# Design review of a minibinder against a DjlA N-terminal domain protein

The starting design was a 67-residue minibinder that laid two helices across a mostly helical face of its target, a co-chaperone DjlA N-terminal domain-containing protein from unclassified Gammaproteobacteria. All structures and binding outcomes here were predictions, with no experimental measurements behind them.

Target sequence: MTIKITKDRFTPAEWQSLLYAPLIIFNIVAGADGRIDQKEVAAFKKLLVEGLLSDIQLMKLVTNDLLQDLESLTSEVFAGKMDPNQCMESIRNAVDTELTQEEALAFKLALLSIGKKIAKASGGFLGLGNRICLSEKQAMVTLAAALHVINIPEGNG

Starting binder sequence: QPKRFADLTEEEREAENERAKEVLEESFEKDDETVEELEKSGGGRSARKIFYISLATLAAAFRAYRQ

Modelled complex:
């Protein structure tokens, strides 16, 4: 059974949190290796544009609204007044509250895919593929934990 | 009268987003030229300022496409 995701499934505060999400991911991952560089920015722009055609309906909706207001949302996220960890918690709570487990997981994985691609963009001049620095790997683990993607029990020990 | 974006079918909206993607990706080259000019003309540059200009350029291209 397919239930259509629309903006109206979220409160205005929840929707605002989702609009920040790609920018928060960029802030956390790009900040993890020190400085924002041109390769990370180019990758981020490409990922935002690709989001318009995302198979994940929520990502498509978020991307459309985000691109409309990108300047103001970027200014808000990078003004230094937002706690990235609190923002990630708000994002997780919004999708876990308003969506099915499957719908929420799909959006969370789409966000982590964005973070991974940004981290790879900073990893080497020739894009020799899978180079992600240690701090970015730790940032990715932190993001996955904050979204409860890797909070799966490993059994008793 | 031309259909509004909201009145498009899901397939038509997907086609509009495909075209939007192409237009925005064309703006990447223009943005690269702008960044190069800022680096040549400025006394100093800030990675943060160039980042904001790059995203503002993308946003402007998107709004111009969607009118």
């Amino acid at each position: 059974m397919t239930i259509k995701i629309t903006k109206d499934r979220f409160t205005p505060a929840e929707w605002q949190s989702l609009l920040y999400a790609p920018l928060i991911i960029f802030n956390i991952v790009a900040g993890a290796d020190g400085r924002i560089d041109q390769k990370e920015v180019a990758a981020f722009k490409k990922l935002l544009v690709e989001g318009l055609l995302s198979d994940i309906q929520l990502m498509k909706l978020v991307t459309n609204d985000l691109l409309q207001d990108l300047e103001s949302l970027t200014s808000e996220v990078f003004a230094g007044k937002m706690d990235p960890n609190q923002c990630m918690e708000s994002i997780r709570n919004a999708v876990d509250t308003e969506l099915t487990q499957e719908e929420a997981l799909a959006f969370k994985l789409a966000l982590l895919s964005i973070g991974k691609k940004i981290a790879k963009a900073s990893g080497g001049f020739l894009g020799l593929g899978n180079r992600i620095c240690l701090s970015e790997k730790q940032a990715m683990v932190t993001l996955a934990a904050a979204l409860h993607v890797i909070n799966i029990p490993e059994g008793n020990g | 009268q031309p259909k509004r974006f909201a009145d498009l079918t899901e397939e038509e909206r997907e086609a509009e987003n495909e075209r939007a993607k192409e237009v925005l990706e064309e703006s990447f080259e223009k943005d690269d030229e702008t960044v190069e000019e800022l680096e040549k003309s400025g006394g100093g540059r800030s990675a943060r300022k160039i980042f904001y200009i790059s995203l503002a350029t993308l946003a402007a291209a998107f709004r111009a496409y969607r009118q």

The binder's first helix ran along target Val49, Leu52 and Leu53, and its Asp31 formed a salt bridge with target Lys45. The second helix set Phe51, Tyr52, Leu55, Leu58 and Phe62 against a largely nonpolar surface that included target Phe26, Phe44, Leu67, Leu70 and Phe78. This design was the first incumbent, the running best on which mutations were made.

1. The first design combined K21H and A59M. Binder Lys21 had rested on target Val49 and Leu53, and binder Ala59 on target Leu70 and Glu71. It ranked worse, and the incumbent stayed. No reliable pose emerged. Histidine may have lacked lysine's reach, or methionine may have fitted poorly against the target helix, but the two effects could not be separated.

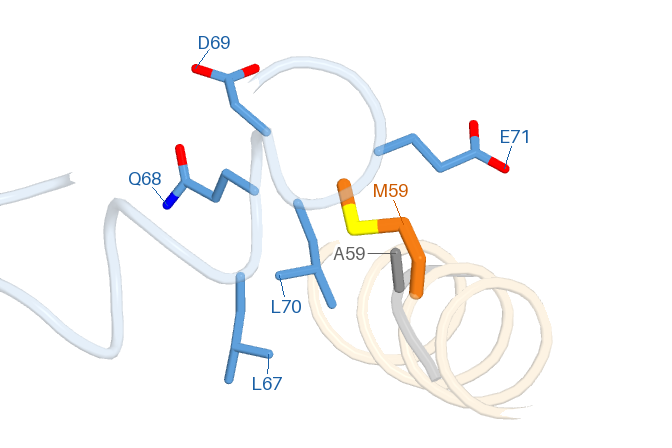
A59M beside target Leu67, Leu70 and Glu71, with the old side chain gray, the new one orange and target residues blue. Dashes in these pictures mark polar contacts in a single prediction; only those that persist from model to model count as bonds in the text.

2. F28W and F62Q replaced two binder phenylalanines, the first lying against target Lys45, Lys46 and Val49, the second against target Leu52, Leu67 and Gln68. The pair was predicted to weaken binding and was dropped. The binder could not be placed with confidence, so excess bulk at 28 and loss of the ring at 62 both remained possible causes.

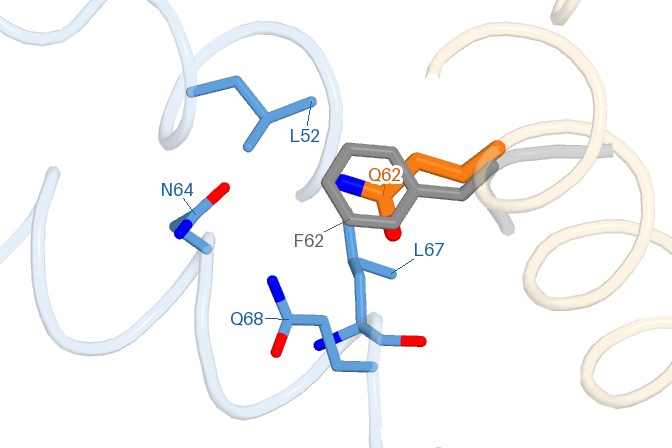
F62Q among target Leu52, Asn64, Leu67 and Gln68.

3. A56E came with R63L. Binder Ala56 had only grazed target Glu71, while binder Arg63 formed a salt bridge with that glutamate and a hydrogen bond to the backbone of target Gln68. The design ranked worse and was set aside. Its pose was uncertain, but a leucine side chain could make neither polar interaction, and the added glutamate might have repelled target Glu71.

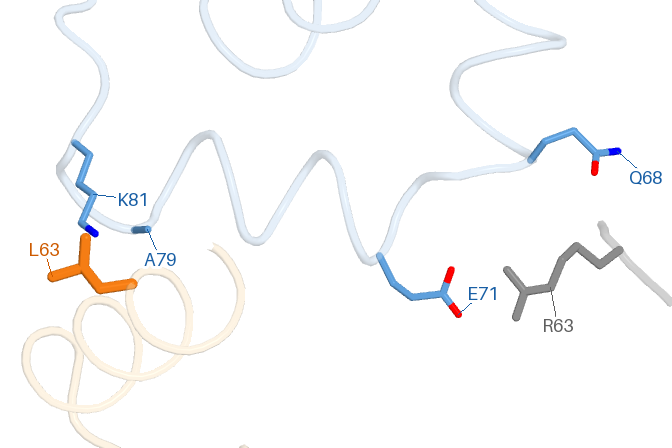
R63L laid onto the earlier design's pose, with target Gln68 and Glu71.

4. R13Q and F28I both fell in the first helix. Binder Arg13 had sat near the like charge of target Lys4, and binder Phe28 against target Lys45, Lys46 and Val49. This design ranked far better and became the incumbent. Binder Gln13 lightly brushed target Lys4, Gln57 and Leu61, while Ile28 leaned on target Lys45. That lysine gained a salt bridge to binder Asp32 and lost its hydrogen bond to binder Ser54. Binder Ala47 also met target Ile36 and hydrogen-bonded through its backbone to target Gln38. Relief of charge repulsion and a better fit around the lysine were both plausible, and neither mutation could be credited alone.

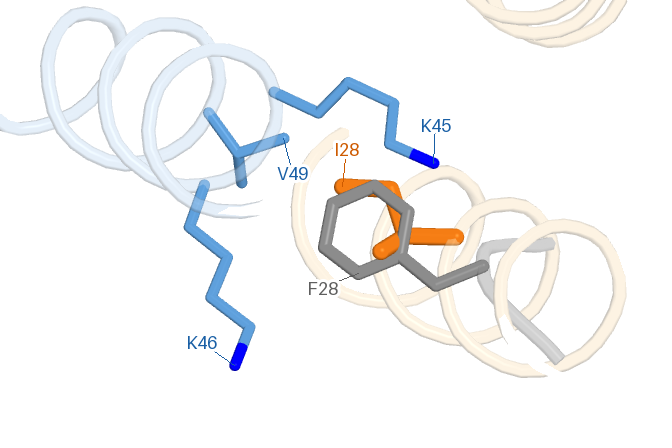
F28I beside target Lys45, Lys46 and Val49.

5. E18D and F62W altered binder Glu18, which touched target Leu53, and binder Phe62, which touched target Leu52, Leu67 and Gln68. The result ranked far worse than the incumbent and was discarded. With no dependable pose, the cause was open: aspartate may have been too short to cover the leucine, or tryptophan too large for its site.

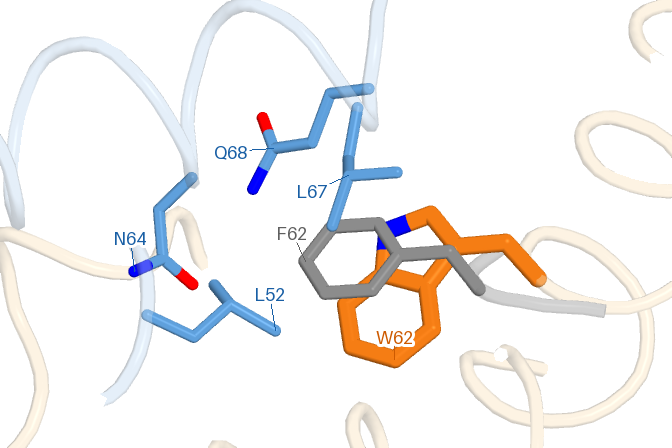
F62W with target Leu52, Asn64, Leu67 and Gln68.

6. I28D and I50A exchanged the binder isoleucines that contacted target Lys45 and Gln38, respectively. Together they were predicted to weaken binding greatly, and both isoleucines stayed. The model gave no trustworthy arrangement. Each mutation removed nonpolar surface, a loss that any attraction between aspartate and the target lysine apparently did not repay.

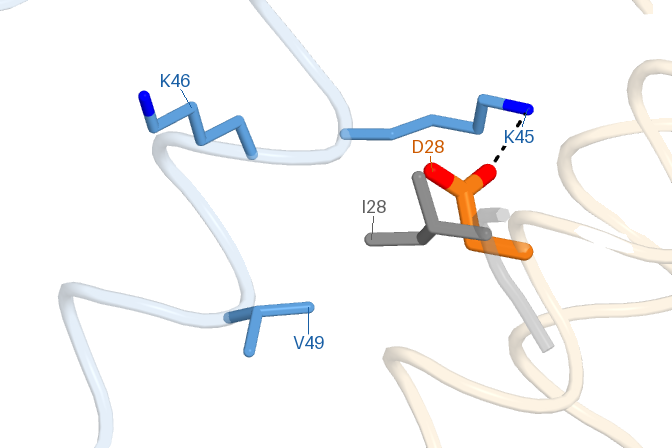
I28D next to target Lys45, Lys46 and Val49.

7. E18A was paired with L24R. Binder Glu18 had lain against target Leu53, and binder Leu24 against target Val49. The design ranked far worse, leaving the incumbent in place. Its contacts could not be assigned reliably. Shortening one side chain and adding charge to the other may have spoiled the match to this nonpolar patch.

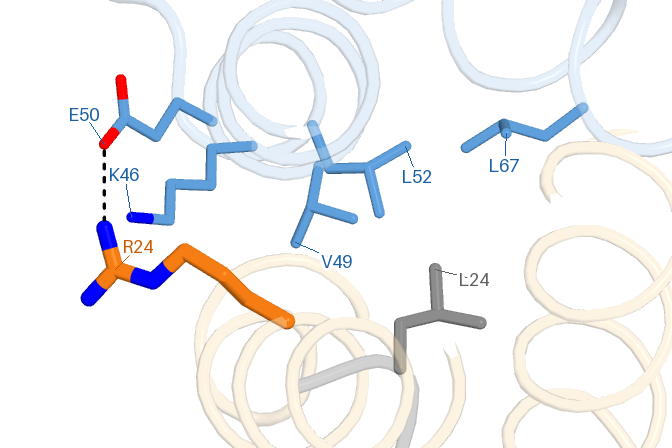
L24R near target Lys46, Val49, Glu50 and Leu52.

8. D31E and L58A changed two neighbors of target Lys45: binder Asp31 formed a salt bridge with it, and binder Leu58 touched it along with target Leu67 and Leu70. Predicted binding weakened sharply, so neither was kept. No convincing pose resulted. Alanine probably left a hydrophobic gap, although the longer acid might also have disturbed the salt bridge.

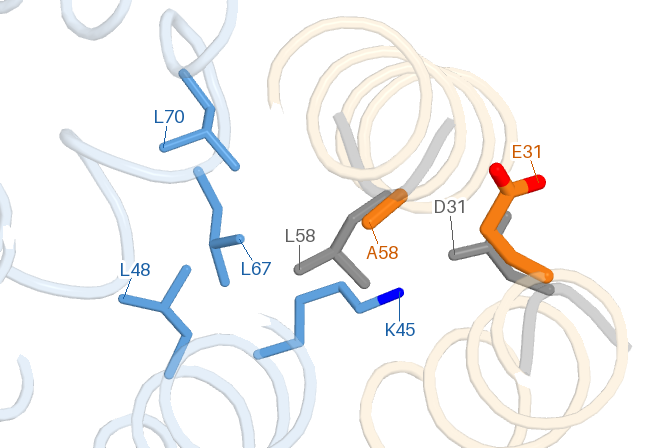
L58A and D31E with target Lys45, Leu48, Leu67 and Leu70.

9. L58G was joined by R63K. Binder Leu58 had contacted target Lys45, Leu67 and Leu70, while binder Arg63 lay on target Gln68 and hydrogen-bonded to its backbone. This design ranked far worse and was rejected. Its placement was unresolved. Glycine removes side-chain packing and tends to destabilize helices, making it a likely cause, though lysine may also have been a poor substitute for arginine.

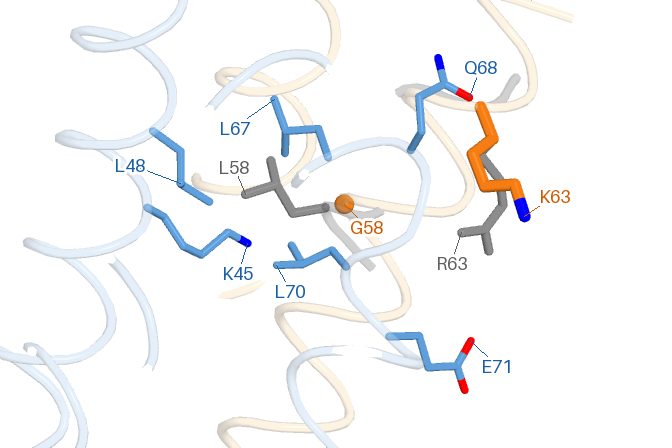
L58G and R63K with target Lys45, Leu67, Gln68 and Leu70.

10. R48S was a single mutation at binder Arg48, which rested on Ile36 in a target loop. It ranked worse, and arginine was retained. Serine made no lasting contact with the target. Binder Phe51 also lost touch with target Ile36, as did binder Leu58 with target Leu70, suggesting that the long arginine had helped seat the second helix.

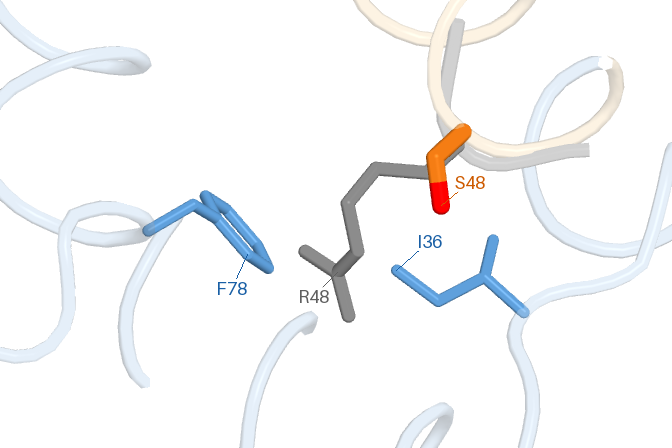
R48S beside target Ile36 and Phe78.

11. A6D and A59N replaced two binder alanines. Ala6, in a loop, had no persistent target contact, and Ala59 only skimmed target Leu67, Leu70 and Glu71. The pair was predicted to strengthen binding and was carried forward. Binder Asn59 hydrogen-bonded to the target backbone at Leu67, Gln68, Leu70 and Glu71, and binder Arg63 gained a salt bridge with target Asp69. Binder Asp6 sat near the like charge of target Asp65. Asparagine, whose amide could bond to backbone in a way that alanine and methionine could not, seemed the likelier contributor, but it was never tested alone.

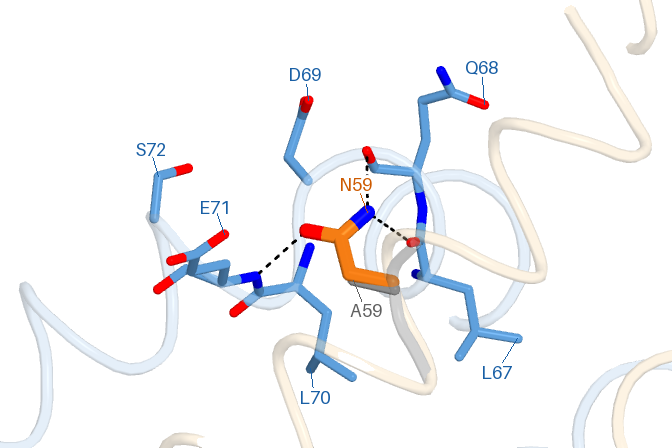
A59N along the target stretch from Leu67 to Ser72.

12. L55M changed binder Leu55, which sat against target Phe44, Leu70 and Thr74. The design ranked better and took over as incumbent. Methionine touched the same residues, while binder Phe51 lost its contact with target Ile36. The contacts did not explain the gain, though the flexible, unbranched side chain may have fitted the nonpolar site more comfortably.

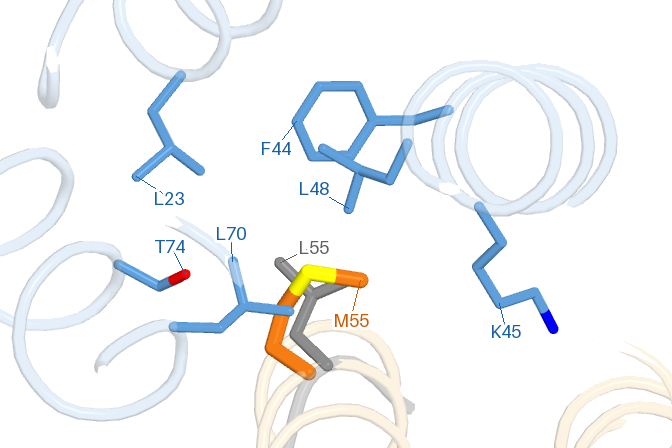
L55M among target Phe44, Leu48, Leu70 and Thr74.

13. F51L substituted the binder ring that lay among target Phe26, Val41, Thr74 and Phe78. This mutation alone was predicted to weaken binding greatly, and it was not adopted. Leucine kept the same partners, but contacts along the first helix shifted. Binder Asn17 gained a hydrogen bond to target Asn64, and binder Leu24 reached target Leu48 and Leu52, while binder Glu18, Asp32 and Glu39 parted from target Leu53, Lys45 and Gln38, respectively. The site seemed to need a large nonpolar ring beside the target's own phenylalanines.

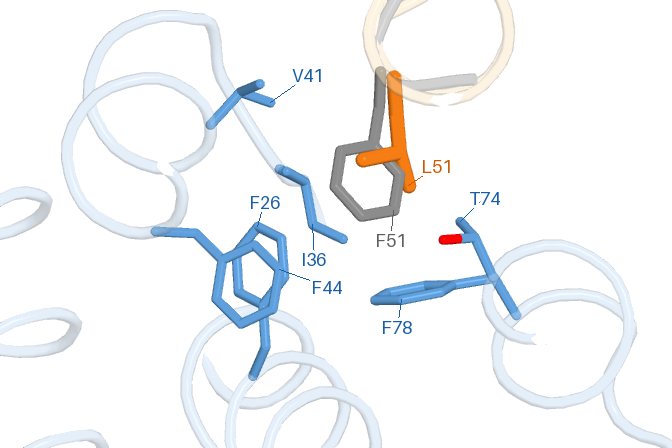
F51L among target Phe26, Val41, Thr74 and Phe78.

14. D31N replaced binder Asp31, a salt-bridge partner of target Lys45. The design ranked about the same, and the incumbent stood. Asparagine hydrogen-bonded to that lysine instead. A neutral polar contact appeared sufficient, perhaps because neighboring binder Asp32 still supplied a negative charge.

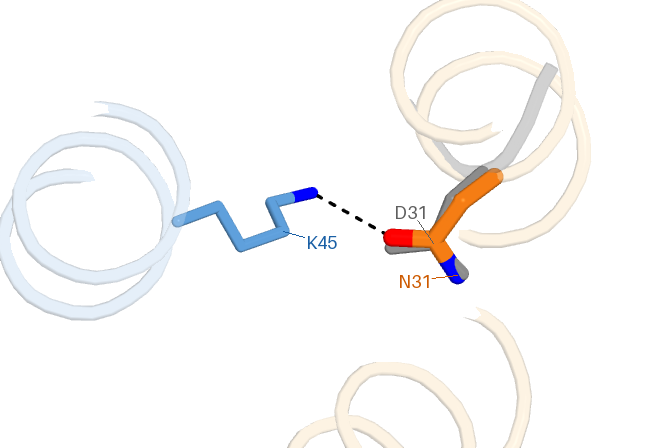
D31N beside target Lys45.

15. D7E accompanied E18K. Binder Asp7 had made only glancing contact with target Lys4, and binder Glu18 had rested on target Leu53. The combination ranked far worse and was dropped. Neither new side chain held a steady target contact. Binder Asp6 left target Lys7 and Asp65, and binder Asp32 lost its salt bridge to target Lys45. New contacts from binder Asn17, Leu24 and Ser27 evidently did not compensate. Every replacement of binder Glu18 had ranked far worse, which suggested a role for it, although each had come with another mutation.

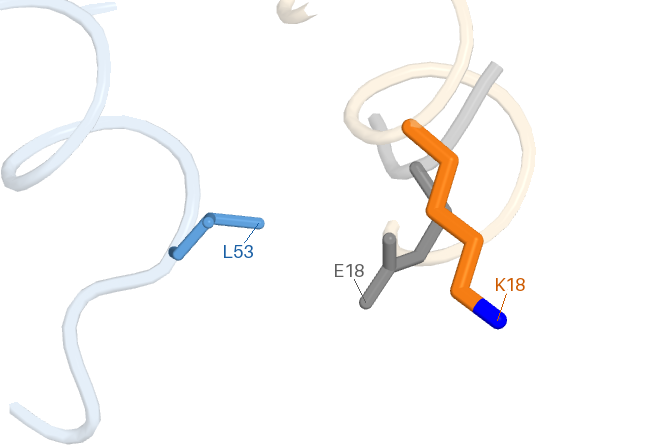
E18K near target Leu53.

16. D7E was next combined with F51H. Binder Asp7 had brushed target Lys4, and binder Phe51 had contacted target Phe26, Val41, Thr74 and Phe78. A large weakening of binding was predicted, and the incumbent remained. No credible pose was found. The smaller, more polar histidine ring probably suited this site poorly, in keeping with F51L, though a cost from D7E could not be excluded.

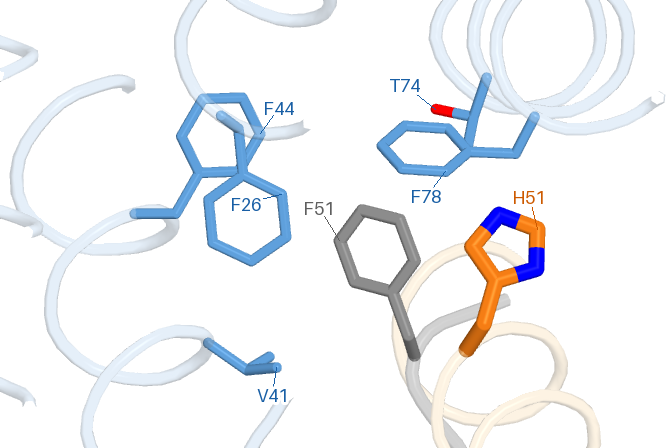
F51H laid onto the earlier design's pose, with target Phe26, Val41, Thr74 and Phe78.

17. F62Y added a hydroxyl to the binder ring that touched target Leu52, Leu67 and Gln68. The ranking was essentially unchanged, so phenylalanine stayed. Tyrosine remained against target Leu67 and Gln68 and hydrogen-bonded to target Asn64, but no longer met target Leu52. The polar gain and nonpolar loss may have roughly cancelled.

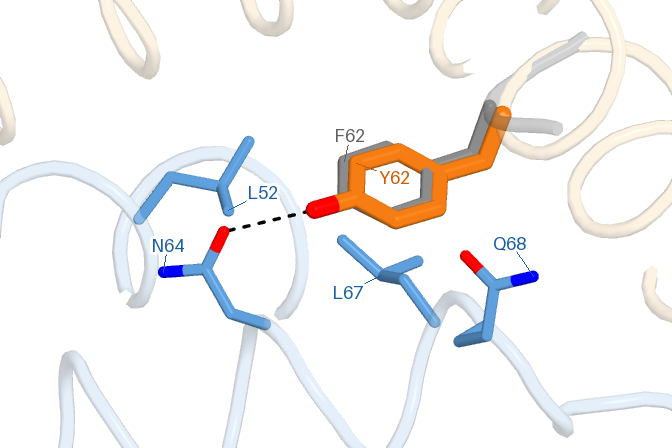
F62Y beside target Leu52, Asn64, Leu67 and Gln68.

The best design overall was design 12, carrying A6D, R13Q, F28I, L55M and A59N. It ranked far better than the start, and its interface was predicted with confidence.

Final binder sequence: QPKRFDDLTEEEQEAENERAKEVLEESIEKDDETVEELEKSGGGRSARKIFYISMATLNAAFRAYRQ

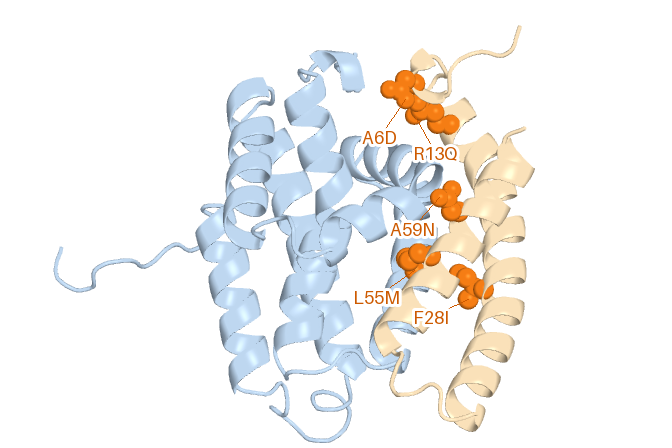
The whole final complex, with the target pale blue, the binder pale orange and side chains that differ from the start as orange spheres.

The predictions favored a binder whose second helix supplied a hydrophobic core. Single mutations gave the clearest evidence: phenylalanine at binder position 51 against target Phe26 and Phe78, methionine at 55 against target Phe44 and Leu70, and arginine over serine at 48. Phenylalanine and tyrosine served about equally at 62. Paired mutations gave more tentative support to leucine at 58, and to asparagine at 59 and arginine at 63 for hydrogen bonds to the target backbone around Gln68.

On the first helix, the favored pattern surrounded target Lys45 with isoleucine at binder position 28, an acid or amide at 31 and an acid at 32. It kept binder Glu18 and Leu24 over target Leu53 and Val49, with neutral glutamine at 13. The predictions argued against shrinking binder positions 51 or 58, placing tryptophan at 28 or 62, introducing charge at 24 or 28, or replacing Glu18, with the caution that all but the warning at 51 rested on paired mutations.